Side-chain substitutions in a minibinder against PAI 1

A tryptophan on a β-strand was the most distinctive residue of the site, which also took in a helical patch rich in phenylalanine. The target was protease synthase and sporulation negative regulatory protein PAI 1 from Bacteroidota, possibly as a single domain. All structures and binding changes described here were computational predictions rather than observations.

Target sequence: MVTIQRVQHSEADTLLAFSKKTFYEFFDHLNEPANMEAYSSVAFTPQRIRSELSNPNSEFYFAMLDNEVVGYLKLNFNDAQTEFKDTNAIEVERIYVSGEHHGKRIGKQLMDFALDIARAKQLEYVWLGVWEHNDKAMGFYERYGFEICGSHEFMLGDDLQTDLLMKKMLV

The starting binder had 64 residues: MEKFDYERFKELVQAIKDDDSPETRQALKNYARDYLSQFNLTAGEIRQYQYFLYFLYKILLSQN

The predicted pose of the binder on its target:
């Protein structure tokens, strides 16, 4: 049975370890440990994780199965939101599920939990970003009633990338 | 769902090193797109992995 619980500041090392684990699982067939470590030592630092956990307008939650962290959720409120900054909304910035557990509906449980928080706070909508080419993720969010409402562009080197913004109205 | 094919990624970067053109650049972008679009991830998660692929690309460009 999966349970969802708030991540505490004292659990920063656990969150860091899980974030690295999911990154290594994503690229587990690369077989380039030196390059993996060179990148991960800069991308996943204790300082970054502690900074994120210290923001009063961001909340992290673990999905737990038999005392194992199997996923996590990052929610942003108010000025911690990466777009809009509407006080009547929340952003689902991150939903991670360990690859070992993808067939166990953990992503659904994390999304349901986020929607439950938004309803308990009587918010007007929940929103998220999704990469424009990630049709699988968009299909998942569309089944939850999210609809495209905008876009955000950024540069990766000299390559333009576009994220779509999706919103689910709650009432 | 296909696993990341690092040997193919290296070949595509080598093609850019051999002939830096819109066609060779697009071939690499297409492979990265095909790989990353398989996953049910938020934009923030995808961005982290895009940065890693860009990091690998830069390392491979600088070799030799």
């Amino acid at each position: 049975m999966v349970t969802i619980q708030r991540v505490q500041h004292s659990e920063a090392d656990t969150l860091l370890a899980f974030s690295k684990k999911t990154f290594y699982e994503f690229f587990d067939h690369l077989n380039e440990p030196a390059n993996m470590e060179a990148y991960s030592s800069v991308a996943f630092t204790p300082q970054r994780i502690r900074s994120e956990l210290s923001n009063p307008n961001s909340e992290f939650y673990f999905a737990m199965l038999d005392n194992e962290v199997v996923g996590y959720l990052k929610l942003n409120f108010n000025d911690a939101q990466t777009e809009f900054k509407d006080t009547n909304a929340i952003e689902v910035e991150r939903i991670y599920v360990s690859g070992e557990h993808h067939g166990k509906r953990i992503g659904k449980q994390l999304m349901d939990f986020a929607l439950d928080i938004a309803r308990a706070k009587q918010l007007e909508y929940v929103w998220l970003g999704v990469w424009e080419h990630n049709d699988k993720a968009m299909g998942f969010y569309e089944r939850y009633g999210f609809e495209i409402c905008g876009s955000h562009e950024f540069m990766l080197g000299d390559d333009l990338q576009t994220d779509l913004l999706m919103k689910k109205m709650l009432v | 769902m296909e696993k990341f094919d690092y040997e193919r990624f290296k070949e595509l970067v080598q093609a850019i090193k051999d002939d830096d053109s819109p066609e060779t650049r697009q071939a690499l972008k297409n492979y990265a797109r095909d790989y990353l679009s398989q996953f049910n991830l938020t934009a923030g998660e995808i961005r982290q992995y895009q940065y890693f692929l860009y990091f690998l690309y830069k390392i491979l460009l600088s070799q030799n």

Each variant carried one substitution in the binder and was compared with the running best, initially the starting design.

With K to R at position 29, in the binder's second helix, predicted affinity held. Both side chains lay against the target's D159 and formed a salt bridge with it, suggesting that either positive group suited this aspartate. The lysine was retained.

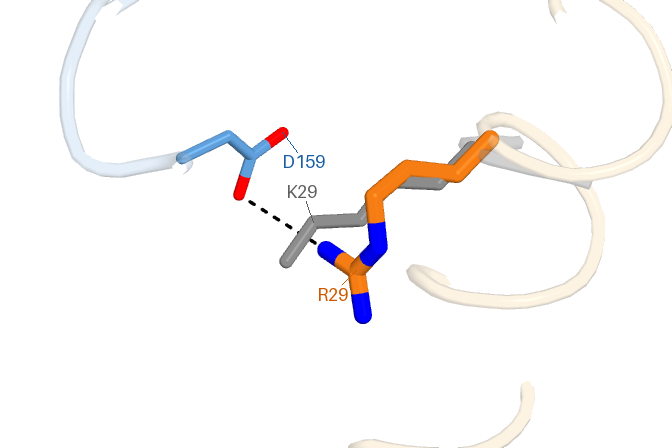
K to R at position 29 beside target D159, with the old side chain gray, the new one orange and target residues blue. The close-ups each come from a single predicted structure, whose polar contacts are dashed; the discussion ignores those that don't recur across predictions.

The variant with Y to R at position 51, in the third helix, likely engaged the target about as well as the running best. Tyrosine had touched the target's Y39 and L156, whereas arginine reached only Y39. The L156 contact appeared dispensable, but the substitution offered no advantage and was set aside.

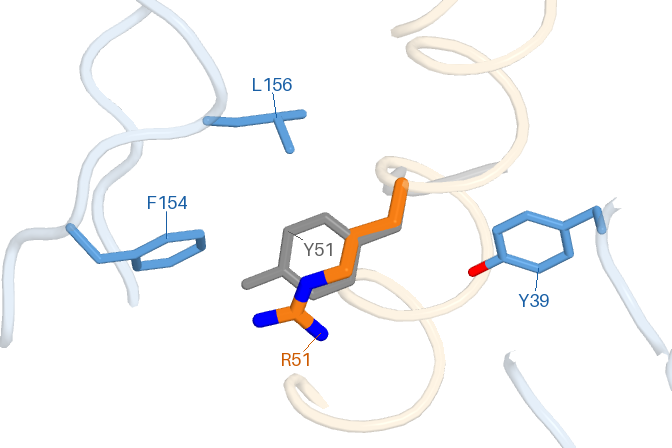
Y to R at position 51, with target Y39, F154 and L156.

Substituting F to I at position 52, also in the third helix, was expected to weaken the complex. The phenylalanine had nestled among the target's F23, F27, L30, M36 and Y39. Isoleucine lost L30 and M36, and the binder's Q48 lost its backbone hydrogen bond to target Y39. Despite new contacts elsewhere, the smaller, branched side chain probably filled this hydrophobic pocket less well, and it was rejected.

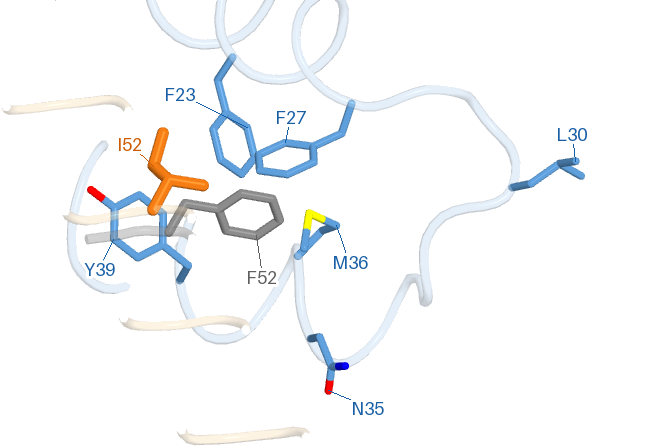
F to I at position 52, with target F23, F27, L30, N35, M36 and Y39.

After R to P at position 33, in the second helix, computed affinity stayed about level. Proline preserved the packing against the target's W131 and H133 but gave up arginine's hydrogen bond to H133, which therefore seemed to contribute little. The running best was unchanged.

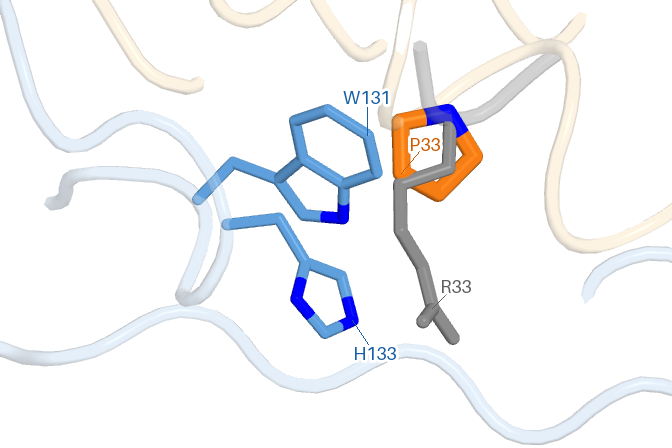
R to P at position 33, with target W131 and H133.

For D to E at position 5, in the N-terminal loop, engagement likely remained steady. Neither acidic residue made a lasting contact with the target, so the extra methylene had little to act on. The substitution was not kept.

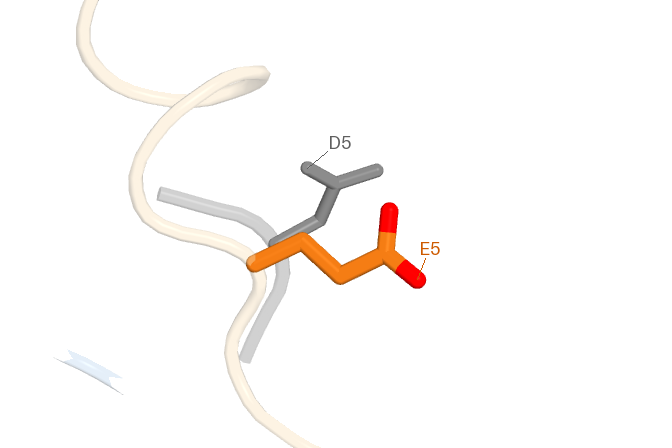
D to E at position 5, with no target residue near enough to be drawn.

Changing K to R at position 3, in the same loop, was expected to leave the complex about as stable. Arginine maintained the contact with the target's H29 and added a salt bridge to its D28. Such a bridge may gain little where water competes for the charges, and lysine stayed.

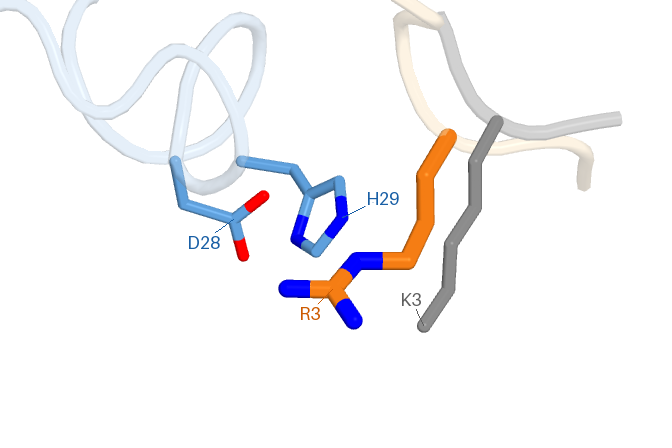
K to R at position 3, with target D28 and H29.

As a result of F to N at position 4, predicted affinity decreased. This loop phenylalanine had rested on the target's F27 and L30, while the small, polar asparagine found no stable partner. The binder's K3 also lost target H29, and its F52 lost L30, although binder D5 and Y35 picked up those respective partners. The ring apparently anchored the loop to the hydrophobic patch, and it was retained.

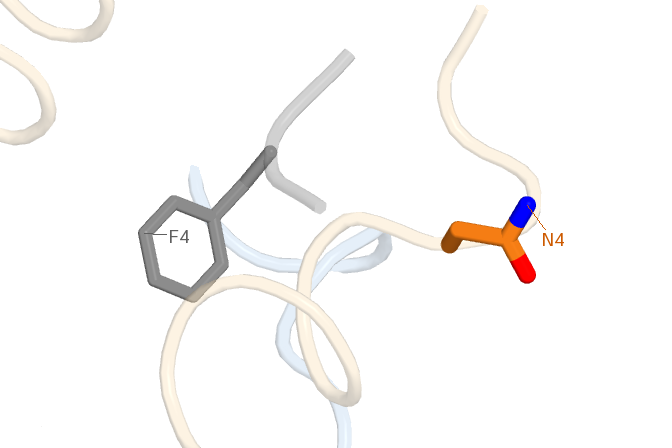
F to N at position 4, with the old binder laid onto the new pose and no target residue near enough to be drawn.

The variant with R to H at position 33 likely bound much as the running best did. Histidine reproduced both the packing on the target's W131 and H133 and the hydrogen bond to H133. As with proline, arginine's length and charge appeared unnecessary, but nothing was gained and the variant was set aside.

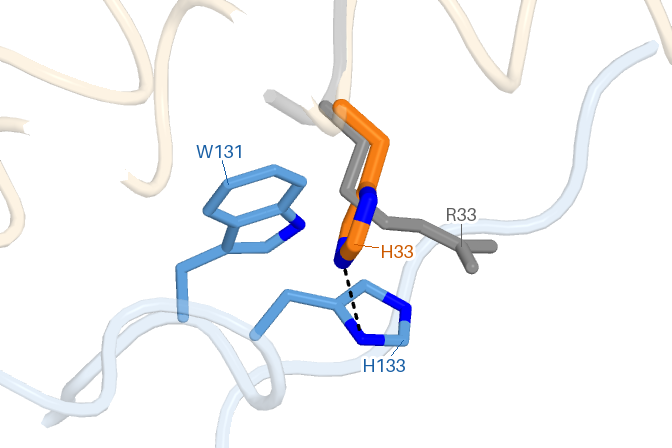
R to H at position 33, with target W131 and H133.

Substituting E to K at position 45, in the third helix, was expected to have little effect on the complex. Both residues leaned on the target's Y96. Tolerance of the reversed charge suggested that this contact relied on the aliphatic stem common to both. Glutamate remained in place.

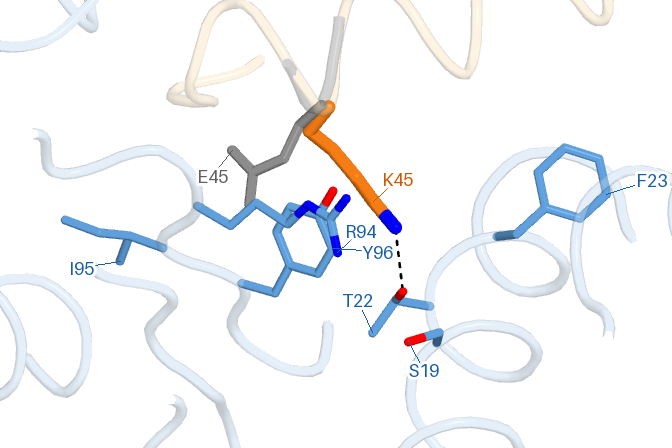
E to K at position 45, with target S19, T22, F23, R94, I95 and Y96.

With S to W at position 37, in the second helix, modelled affinity fell. Serine had only grazed the target's W131, H133, N134 and K136. Tryptophan pressed against target D135 and K136, while binder L41 and L56 lost their respective contacts with target F26 and L30. Those losses also occurred in neutral variants, so a poor fit of the bulky ring against charged residues was the more plausible cause. Serine was kept.

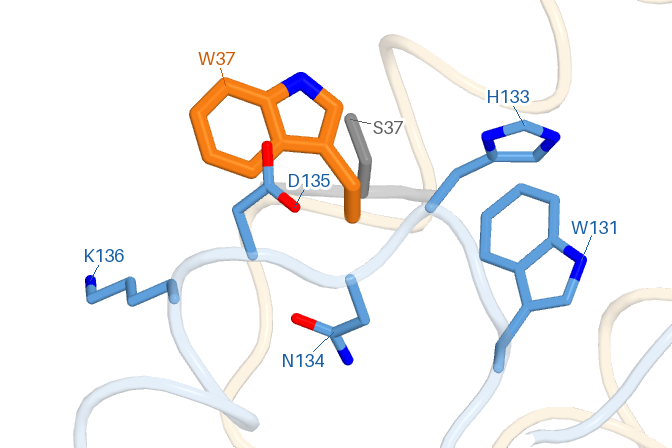
S to W at position 37, with target W131, H133, N134, D135 and K136.

For L to M at position 41, in the loop between the second and third helices, engagement likely stayed the same. Methionine retained the packing on the target's F26 and the backbone hydrogen bond to its N134. The backbone at binder positions 41 and 42 also gained hydrogen bonds to target Y141, without evident benefit. Either hydrophobic side chain seemed adequate, and leucine stayed.

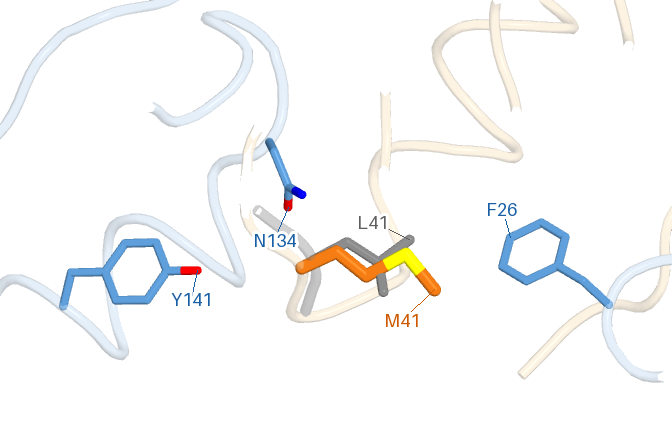
L to M at position 41, with target F26, N134 and Y141.

Changing F to L at position 52 was expected to loosen the complex. Leucine reached the target's F23, F27, M36 and Y39 but, like isoleucine, missed L30. The two results suggested that hydrophobicity alone was insufficient and that the pocket favored the breadth of the ring. Phenylalanine again remained.

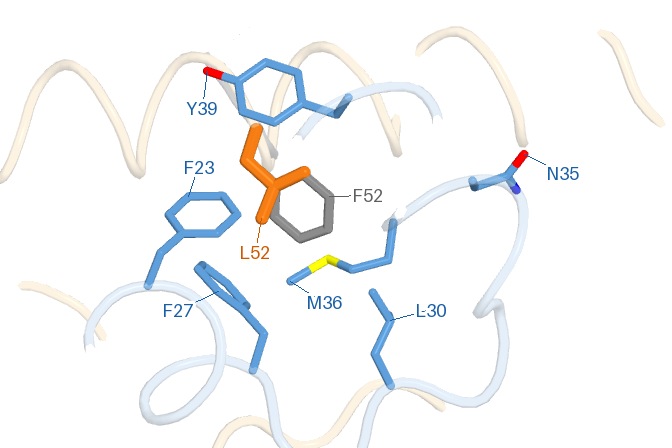
F to L at position 52, with target F23, F27, L30, N35, M36 and Y39.

After L to T at position 56, in the third helix, predicted affinity was essentially unchanged. Leucine had touched the target's L30 and N35, whereas threonine made no persistent contact. The binder's I59 came to rest on N35, perhaps compensating in part. The substitution was not adopted.

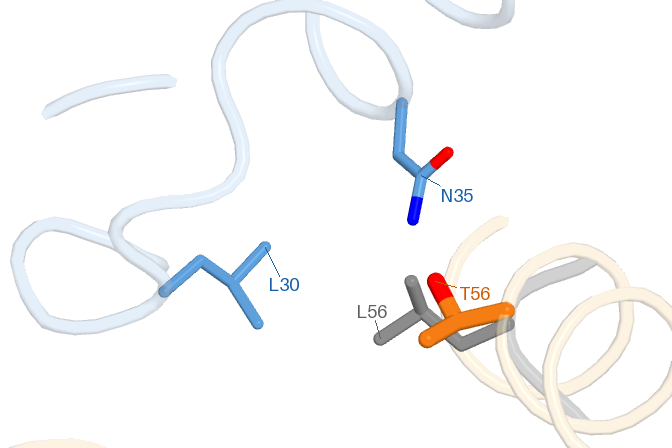
L to T at position 56, with target L30 and N35.

The variant with Y to L at position 49, in the third helix, likely engaged the target more strongly. Leucine met the same target residues as tyrosine, F23, F26 and F27. Elsewhere, binder K3 gained a hydrogen bond to target H29 and the L41 backbone gained one to target Y141, while binder L56 lost target N35. A compact side chain without a hydroxyl may have settled more easily among the phenylalanines. This variant became the running best.

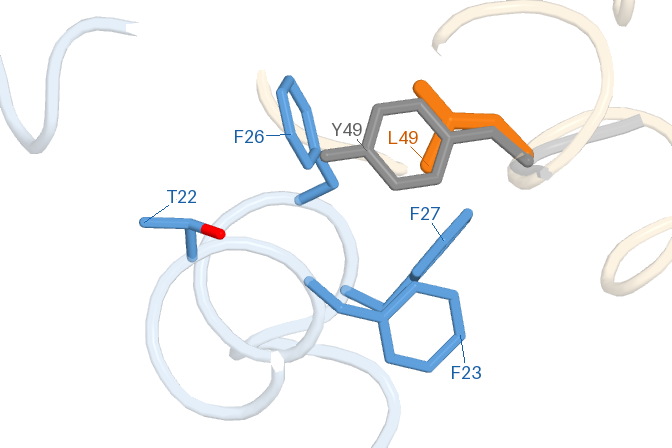
Y to L at position 49, with target T22, F23, F26 and F27.

Substituting R to I at position 33, with L49 now in place, was expected to strengthen the complex. In this background arginine packed on the target's W131 and H133 without a hydrogen bond, and isoleucine touched the same pair, so the contacts alone did not explain the gain. A branched hydrocarbon may have covered the rings better than arginine, proline or histidine, although the last two were tested only in the starting design. I33 joined L49 in the running best.

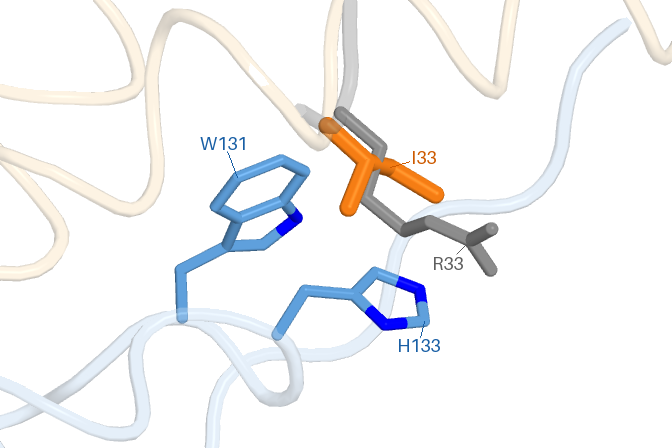
R to I at position 33, with target W131 and H133.

As a result of N to I at position 40, in the loop before the third helix, predicted affinity increased. In the running best, asparagine had touched only the target's F140, whereas isoleucine also reached K136 and A137. A nonpolar side chain plausibly suited this surface of ring, methyl group and lysine stem better than an amide. The substitution was carried forward.

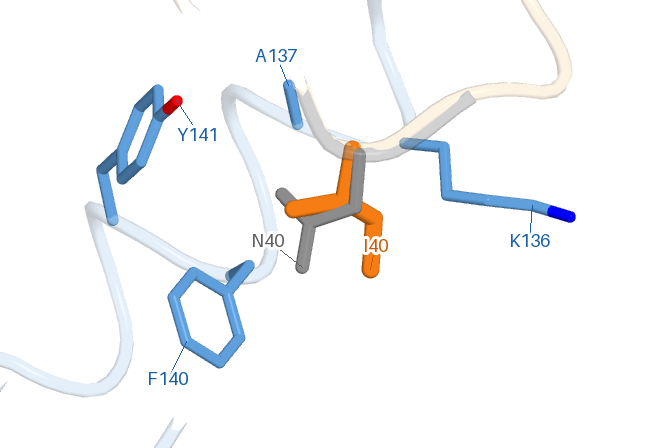
N to I at position 40, with target K136, A137, F140 and Y141.

The best design overall combined I33, I40 and L49. It was predicted to bind far better than the starting design, with a confidently modelled interface.

Final sequence: MEKFDYERFKELVQAIKDDDSPETRQALKNYAIDYLSQFILTAGEIRQLQYFLYFLYKILLSQN

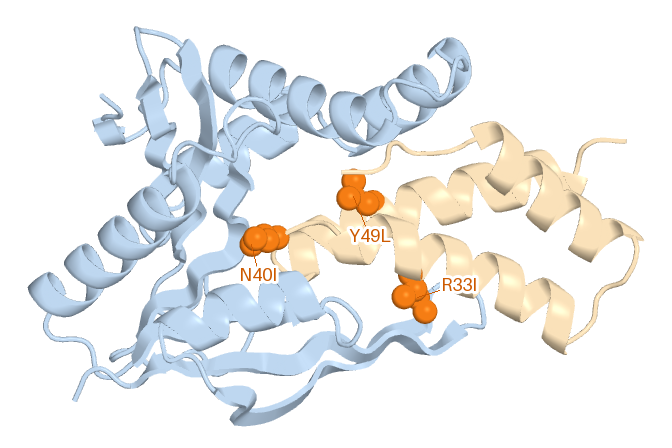
The final complex, with the target pale blue, the binder pale orange and side chains differing from the start as orange spheres.

Taken together, the predictions favored nonpolar side chains matched in shape to each part of the site. The target's patch around F23, F26, F27 and L30 was best served by phenylalanine at binder positions 4 and 52 and leucine at 49. Isoleucine was favored at binder position 33, against target W131 and H133, and at 40, against target K136, A137 and F140. Binder residues 38 to 43 supplied hydrogen bonds, largely through the backbone, and binder K29 and R47 paired with target D159 and D163, although the need for most of these polar contacts was untested. Binder positions 3, 5, 29, 41, 45, 51 and 56 tolerated the substitutions tried without benefiting. The models argued against a small polar residue at position 4, a smaller aliphatic one at 52 and a bulky ring at 37.